Interviewer: The target is HicA, the toxin of a bacterial toxin-antitoxin pair. Its sequence is: MKAAALLVRIRTKRQNVRFSDFVALIQALGFARDRQRGSHVAYHHACGAVLNIQNAGGEAKPYQIIQLLHVVDACGLKLK

The binder is a 74-residue minibinder, which starts as: GPEEERKKLVKKVDKQKEKFYKSEMKGPEKTAKELLKLLKSNPRLKKYAKKLEKKSSSKAIVAVFSLVDYELFQ

This is the structural model for those sequences.
């Protein structure tokens, strides 16, 4: 799913989001991969936000999607 | 060893994040109480407890989660 479509979708539908699509979305929003420890991967943004995300059986966790939306709104993040 | 203790800590933090964000960041006092226990029980995290002791706002909790994530992924 393209990043723009996913960003619109997750405002109303937080389940069944592919982890690879979620990673592509946060990278399109300007997050850079920092490091991985086990099943968690840390991403950071120039705005100061840090996301520590998990691959949950090939899907993103709904709470991490909610966390991303908070950052998008708080930091005014745009797709690049 | 140290890596097992870090993994246990990450798991406890993830549980509190899940509760907090699933509630749409409502009821921050309960999250702050549990997070303070966790911070004070771990030498590397004690320094972050002060941010929650005066204020248990949702903004303070979000800031502490970011600091803890940074510390645990060094």
């Amino acid at each position: 799913m393209k990043a723009a479509a996913l960003l619109v979708r997750i405002r109303t539908k937080r389940q069944n989001v592919r982890f690879s699509d979620f990673v592509a979305l946060i990278q399109a929003l300007g997050f850079a991969r920092d490091r991985q420890r086990g099943s968690h991967v840390a991403y950071h943004h120039a705005c100061g936000a840090v996301l520590n995300i998990q691959n949950a059986g090939g899907e993103a966790k709904p709470y991490q999607i909610i966390q991303l939306l908070h950052v998008v709104d708080a930091c005014g993040l745009k797709l690049k | 060893g140290p890596e097992e203790e870090r993994k246990k800590l990450v798991k406890k933090v993830d549980k509190q994040k899940e509760k907090f964000y699933k509630s749409e960041m409502k009821g921050p006092e309960k999250t702050a109480k549990e997070l303070l226990k966790l911070l004070k029980s771990n030498p590397r995290l004690k320094k972050y407890a002060k941010k929650l002791e005066k204020k248990s706002s949702s903004k303070a909790i979000v800031a502490v989660f970011s600091l803890v994530d940074y510390e645990l992924f060094q």

What site does it face?

Designer: It faces target strands carrying Arg35, Arg37, His40 and Asn52, and a helical surface carrying Tyr63, Gln67 and His70. Nothing here is measured: the structures and all effects on binding are a model's predictions.

Interviewer: The starting sequence is our working design. Does E3D weaken its interaction with the target?

Designer: No, the predicted interaction is essentially unaffected. Glu3, in the binder's first helix, forms a salt bridge with target Arg37. Aspartate keeps the charge but is one carbon shorter and makes no lasting contact, which suggests the bridge contributes little. Glu3 stays.

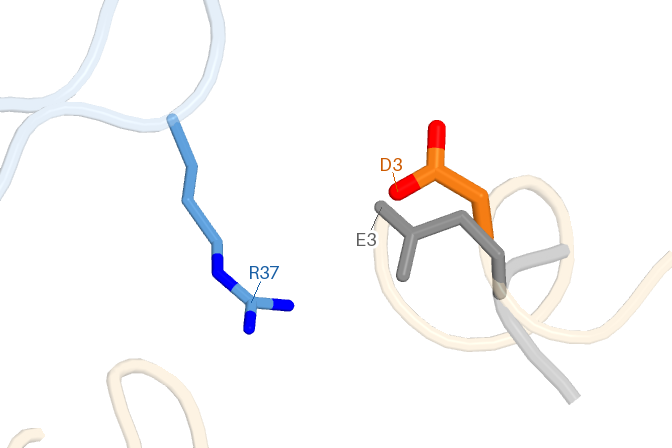
E3D beside target Arg37, with the old side chain in gray, the new one in orange and the target in blue. Dashes in these pictures mark polar contacts in a single prediction; the text follows the consensus of the predictions, so the two can differ.

Interviewer: Would you label D14R a gain, a loss or neutral for binding?

Designer: A predicted loss. Binder Asp14, also in the first helix, hydrogen bonds to target His40. Arginine is much longer and reverses the charge, so it may be a poor partner for that histidine. The variant cannot be placed reliably on the target, though, so its contacts are unknown. Asp14 is retained.

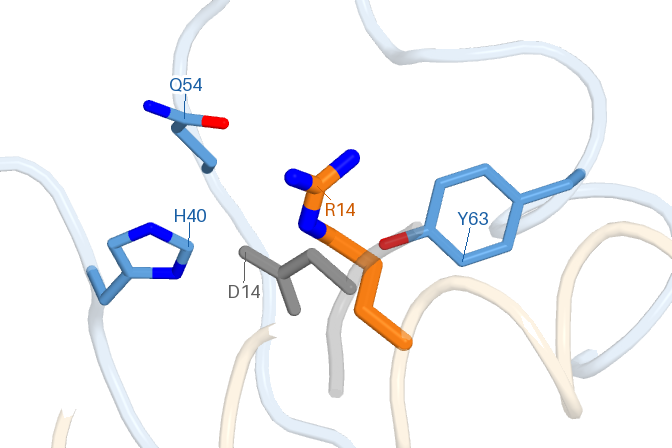
D14R, shown with target His40, Gln54 and Tyr63.

Interviewer: With D14N, is binding tightened or loosened?

Designer: Loosened, by the look of the prediction. Asparagine is about the size of aspartate and can still hydrogen bond, but it is uncharged. Again the modelled arrangement is too uncertain to read. Both substitutions remove the carboxylate facing target His40, so I infer that this group matters. The working design is unchanged.

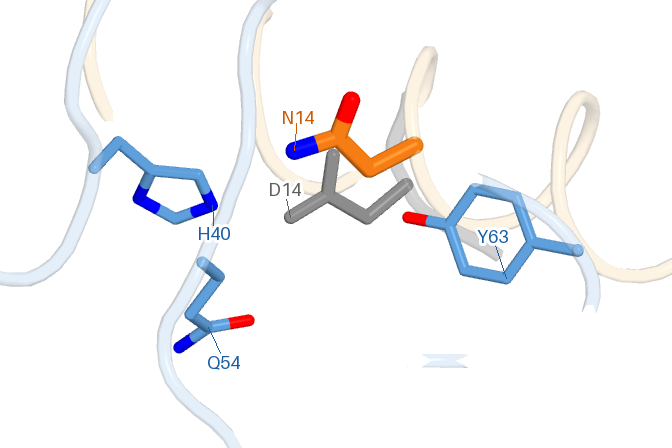
D14N, shown with target His40, Gln54 and Tyr63.

Interviewer: Does F73M disrupt the binder's association with the target?

Designer: No, predicted association is strongly promoted. Phe73, in the binder's fourth helix, rests against target Arg35, Arg37, His40, Ala42 and Asn52. Methionine keeps all but Asn52 and adds target Gln36 and Val41, while binder Tyr70 settles against target Arg35. A flexible hydrophobic chain probably follows this strand surface better than a rigid ring. F73M enters the working design.

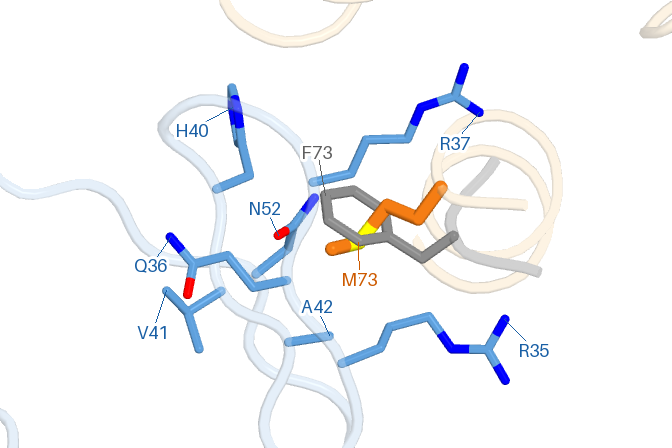
F73M among target Arg35, Gln36, Arg37, His40, Val41, Ala42 and Asn52.

Interviewer: Does M25L weaken the interaction?

Designer: No, it is predicted to stay much the same. In this binder loop, methionine and leucine both lie against target His70, so either hydrophobic chain seems adequate. Elsewhere, binder Val10 meets target His40 and the Met73 backbone hydrogen bonds to target Arg35, while binder Tyr70 leaves that arginine. The substitution is not adopted in this trial.

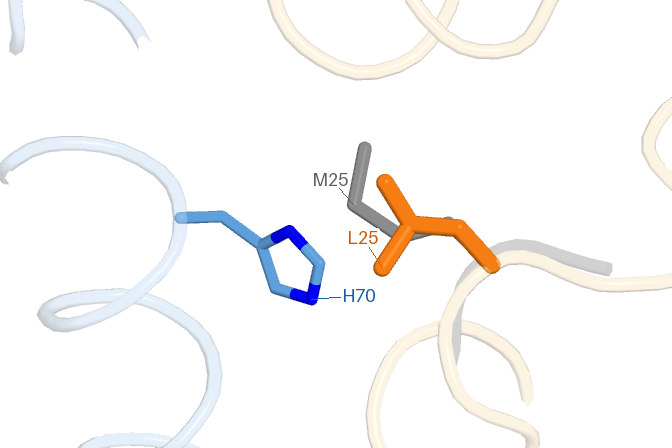
M25L next to target His70.

Interviewer: Is F65M a gain, a loss or neutral?

Designer: A gain in predicted binding. Phe65, in the binder's fourth helix, has no persistent target contact, and methionine only grazes target Gln67. More happens around it: binder Tyr21, Val62 and Ser66 gain contacts with target His70, Val71 and Ala49 respectively, although binder Tyr70 loses target Arg35. Removing the ring may let these residues settle closer to the target. The working design now carries F73M+F65M.

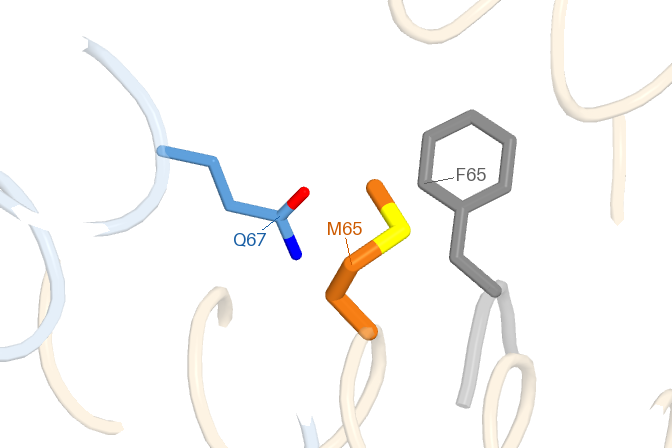
F65M next to target Gln67.

Interviewer: Does L72E tighten binding or loosen it?

Designer: It loosens it, going by the model. Leu72, in the same binder helix, makes no regular contact with the target, whereas glutamate hydrogen bonds to target Asn52. Meanwhile binder Asp14 leaves target His40 for a salt bridge with target Lys61 and contacts with target Tyr63. The new bonds may not repay the loss of the histidine bond or the cost of stripping water from a charge. Leu72 stays.

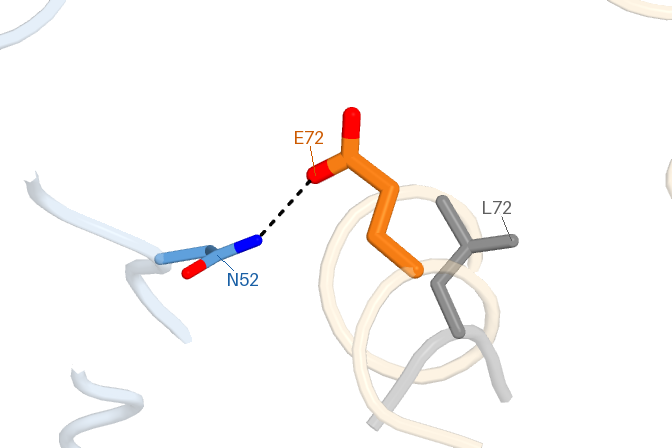
L72E beside target Asn52.

Interviewer: Does E18K disrupt association?

Designer: No, computed association is about the same. Glu18, in the binder's first helix, leans on target Tyr63, and so does lysine. That suggests the ring contacts the carbon stem they share, with charge mattering little. The backbone hydrogen bond from binder Asp69 to target Asn52 disappears without evident cost. Glu18 is kept.

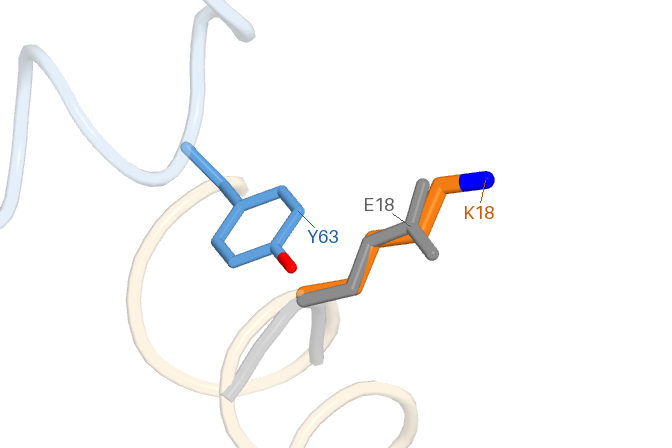
E18K beside target Tyr63.

Interviewer: Does Q74E weaken the interaction?

Designer: Yes, the model has it much weaker. Gln74 is the binder's last residue, and its backbone hydrogen bond to target Arg37 survives the substitution. Binder Ile61 gains contact with target His70, and binder Tyr70 bonds to target Asp34. However, target Asn52 loses both its bond to the binder's Asp69 backbone and the contact that Met73 makes with it in the working design. An extra negative charge beside the terminal carboxylate may shift this end of the binder. Gln74 remains.

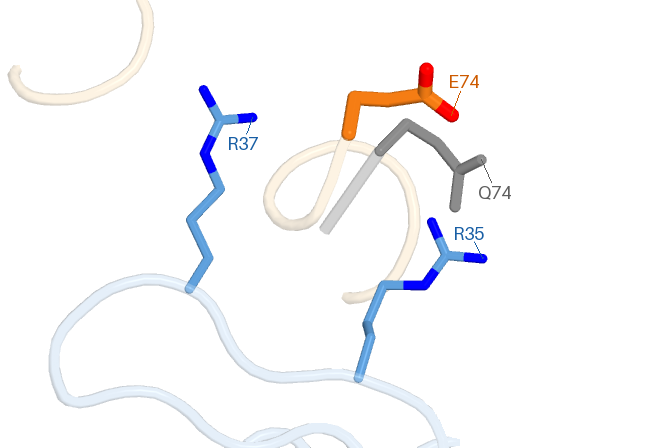
Q74E with target Arg35 and Arg37.

Interviewer: How would you label K17R: gain, loss or neutral?

Designer: A large predicted loss. Lys17, in the binder's first helix, lies against target Tyr63. Arginine keeps that contact and adds a hydrogen bond to target Gln67, but binder Tyr21 loses target His70, and binder Asp69 loses its backbone bond to target Asn52. The broader guanidinium group might crowd its neighbours, although the contacts do not clearly explain so large an effect. Lys17 stays.

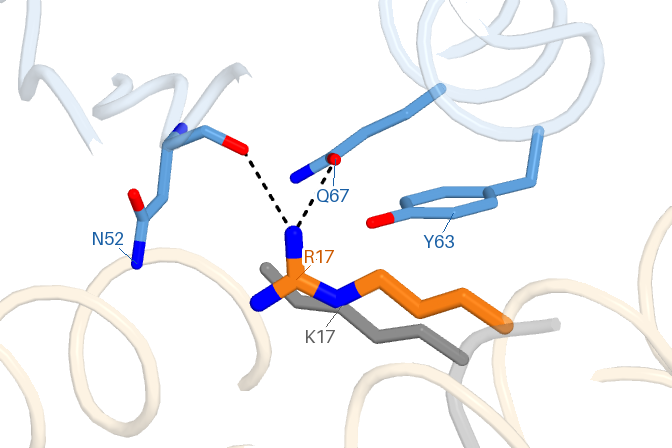
K17R with target Asn52, Tyr63 and Gln67.

Interviewer: With E24K+K59R, is binding tightened or loosened?

Designer: Greatly loosened, according to the prediction. Binder Glu24, in a loop, forms a salt bridge with target Arg14, and lysine puts a positive charge there instead. In the binder's fourth helix, Lys59 brushes target Ala74, while arginine has no stable contact. Binder Tyr21 and Ser66 lose target His70 and Ala49 respectively, binder Val62 moves from target Val71 to His70, and binder Val10 meets target His40. Charge repulsion is a plausible cause, but this trial cannot separate the substitutions. Neither is kept.

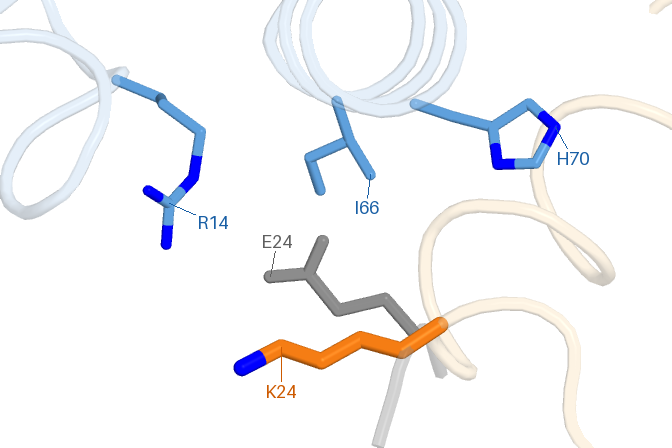
E24K with target Arg14, Ile66 and His70.

Interviewer: Does R6Q+E18F disrupt association?

Designer: Yes, modelled association is severely disrupted. Both positions are in the binder's first helix and keep their partners: glutamine still touches target Arg37, and phenylalanine target Tyr63. Yet binder Asp14 loses its bond to target His40, and binder Asp69 loses its contact with target Val50 and its backbone bond to target Asn52. The pair may disturb how the helices sit, though neither substitution can be blamed alone. Both are dropped.

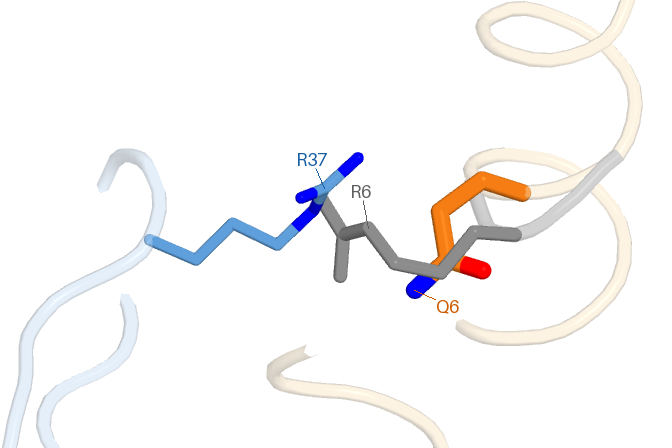
R6Q beside target Arg37.

Interviewer: Does D14Y+D69N weaken the interaction?

Designer: Yes, it is predicted to weaken it greatly. Binder Asp14 bonds to target His40, while Asp69, in the binder's fourth helix, rests on target Val50 and Asn52 and hydrogen bonds to Asn52 and Gln67. The pair removes two negative charges and adds a bulky ring, which may upset these polar contacts. With no trustworthy placement of the variant, I cannot describe new contacts or divide the blame. Both aspartates stay.

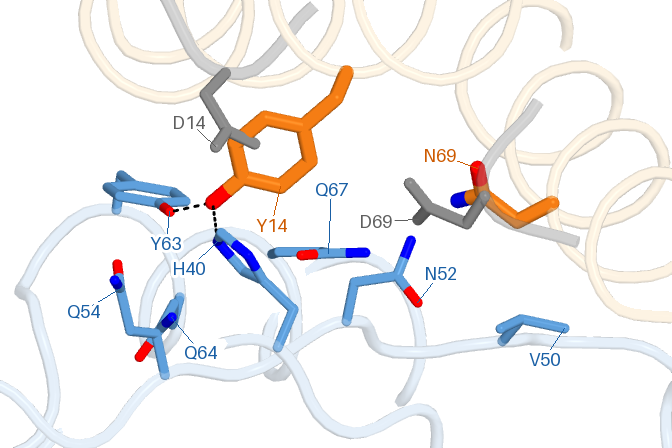
D14Y+D69N with target His40, Val50, Asn52, Gln54, Tyr63, Gln64 and Gln67.

Interviewer: Now that the working design has F73M+F65M, is D14N a gain, a loss or neutral?

Designer: A loss in predicted binding, this time a large one. Asparagine only skims target His40 and Tyr63, without the hydrogen bond that aspartate makes to the histidine. Binder Asp69 also loses target Val50 and its backbone bond to target Asn52. This supports the idea that binder position 14 needs a charged hydrogen bond acceptor, and Asp14 is retained.

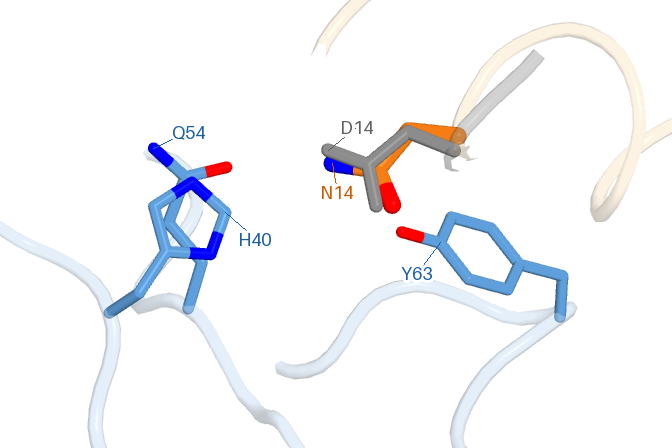
D14N beside target His40, Gln54 and Tyr63.

Interviewer: With E18Q, is binding tighter or looser?

Designer: Seemingly neither, in the model. Glutamine lies against target Tyr63 as glutamate does, and binder Asp69 again gives up its backbone bond to target Asn52 without apparent penalty. Negative, positive and neutral chains thus fare alike at binder position 18, all of them long and flexible. The working design keeps Glu18.

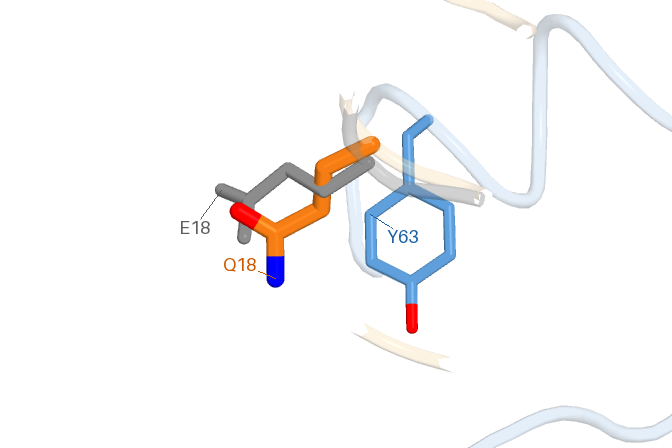
E18Q beside target Tyr63.

Interviewer: Does M25L+S56P disrupt association?

Designer: No, association is predicted to improve. Both positions lie in binder loops, and in this setting neither holds a target contact before or after. Elsewhere, binder Ser58 comes to rest on target Ala74, and binder Asp69 adds a hydrogen bond to target Asn52. Proline restricts the backbone and may steady the approach to the fourth helix. M25L alone is neutral in an earlier working design, but S56P is never isolated, so the credit belongs to the pair. Both are carried forward.

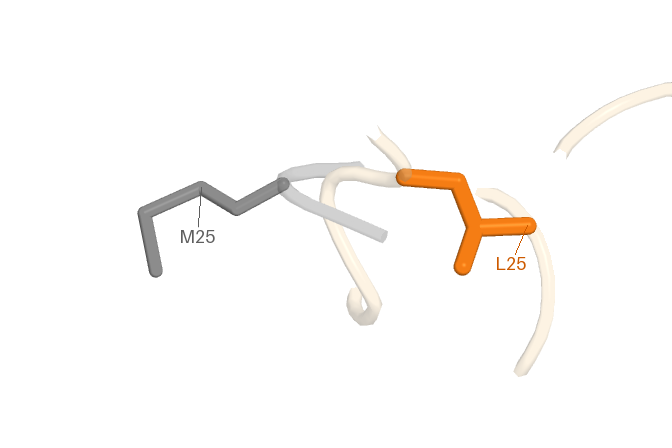
M25L, with no target residue near enough to be drawn.

Interviewer: Does E18I weaken the interaction?

Designer: Yes, predicted binding falls sharply. Isoleucine still touches target Tyr63, but binder Lys17 loses the hydrogen bond it now makes to target Gln67, and the newly gained contacts of binder Ser58 and Asp69 vanish. Binder Glu24 regains a salt bridge to target Arg14, evidently without making up the difference. A hydrophobic chain branched close to the backbone may suit this helix position less well than the flexible, polar-tipped ones. Glu18 stays.

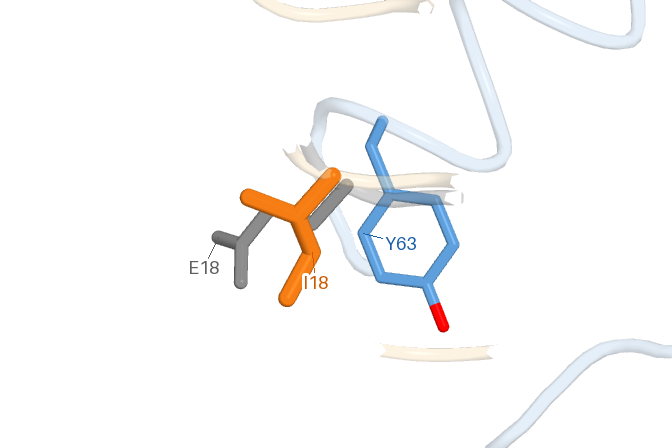
E18I beside target Tyr63.

Interviewer: Which design is best overall?

Designer: The one carrying M25L+S56P+F65M+F73M. It is predicted to bind far better than the start, and its interface is modelled with confidence. Its sequence is: GPEEERKKLVKKVDKQKEKFYKSELKGPEKTAKELLKLLKSNPRLKKYAKKLEKKPSSKAIVAVMSLVDYELMQ

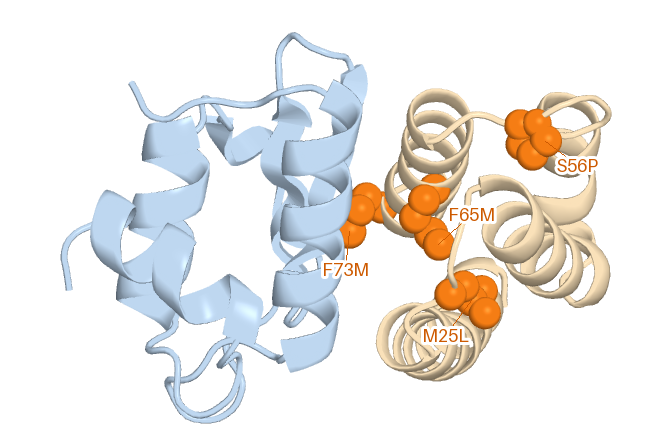
The whole final complex, with the target in pale blue, the binder in pale orange and the side chains that differ from the start as orange spheres.

Interviewer: What does this target want from a binder?

Designer: Along the binder's first helix, the predictions favor aspartate at 14 facing target His40, lysine at 17 by target Tyr63 and Gln67, and a flexible, polar-tipped chain of any charge at 18. Binder Tyr21 covers the target's helical surface and binder Asp69 links target Asn52 and Gln67, though no trial isolates either.

In the fourth helix, they favor methionine over phenylalanine, both at 73 against the target's strands and at 65, where the benefit looks indirect. They also favor Leu25 and Pro56 together in the binder's loops.

They argue against replacing binder Asp14, and against arginine at 17, isoleucine at 18 and glutamate at 72 or 74. A positive charge facing target Arg14 and a ring at binder position 18 are suspect too, though each appears only in a pair. Overall, the predictions favor keeping both helices seated on the target over adding a hydrogen bond that displaces existing contacts.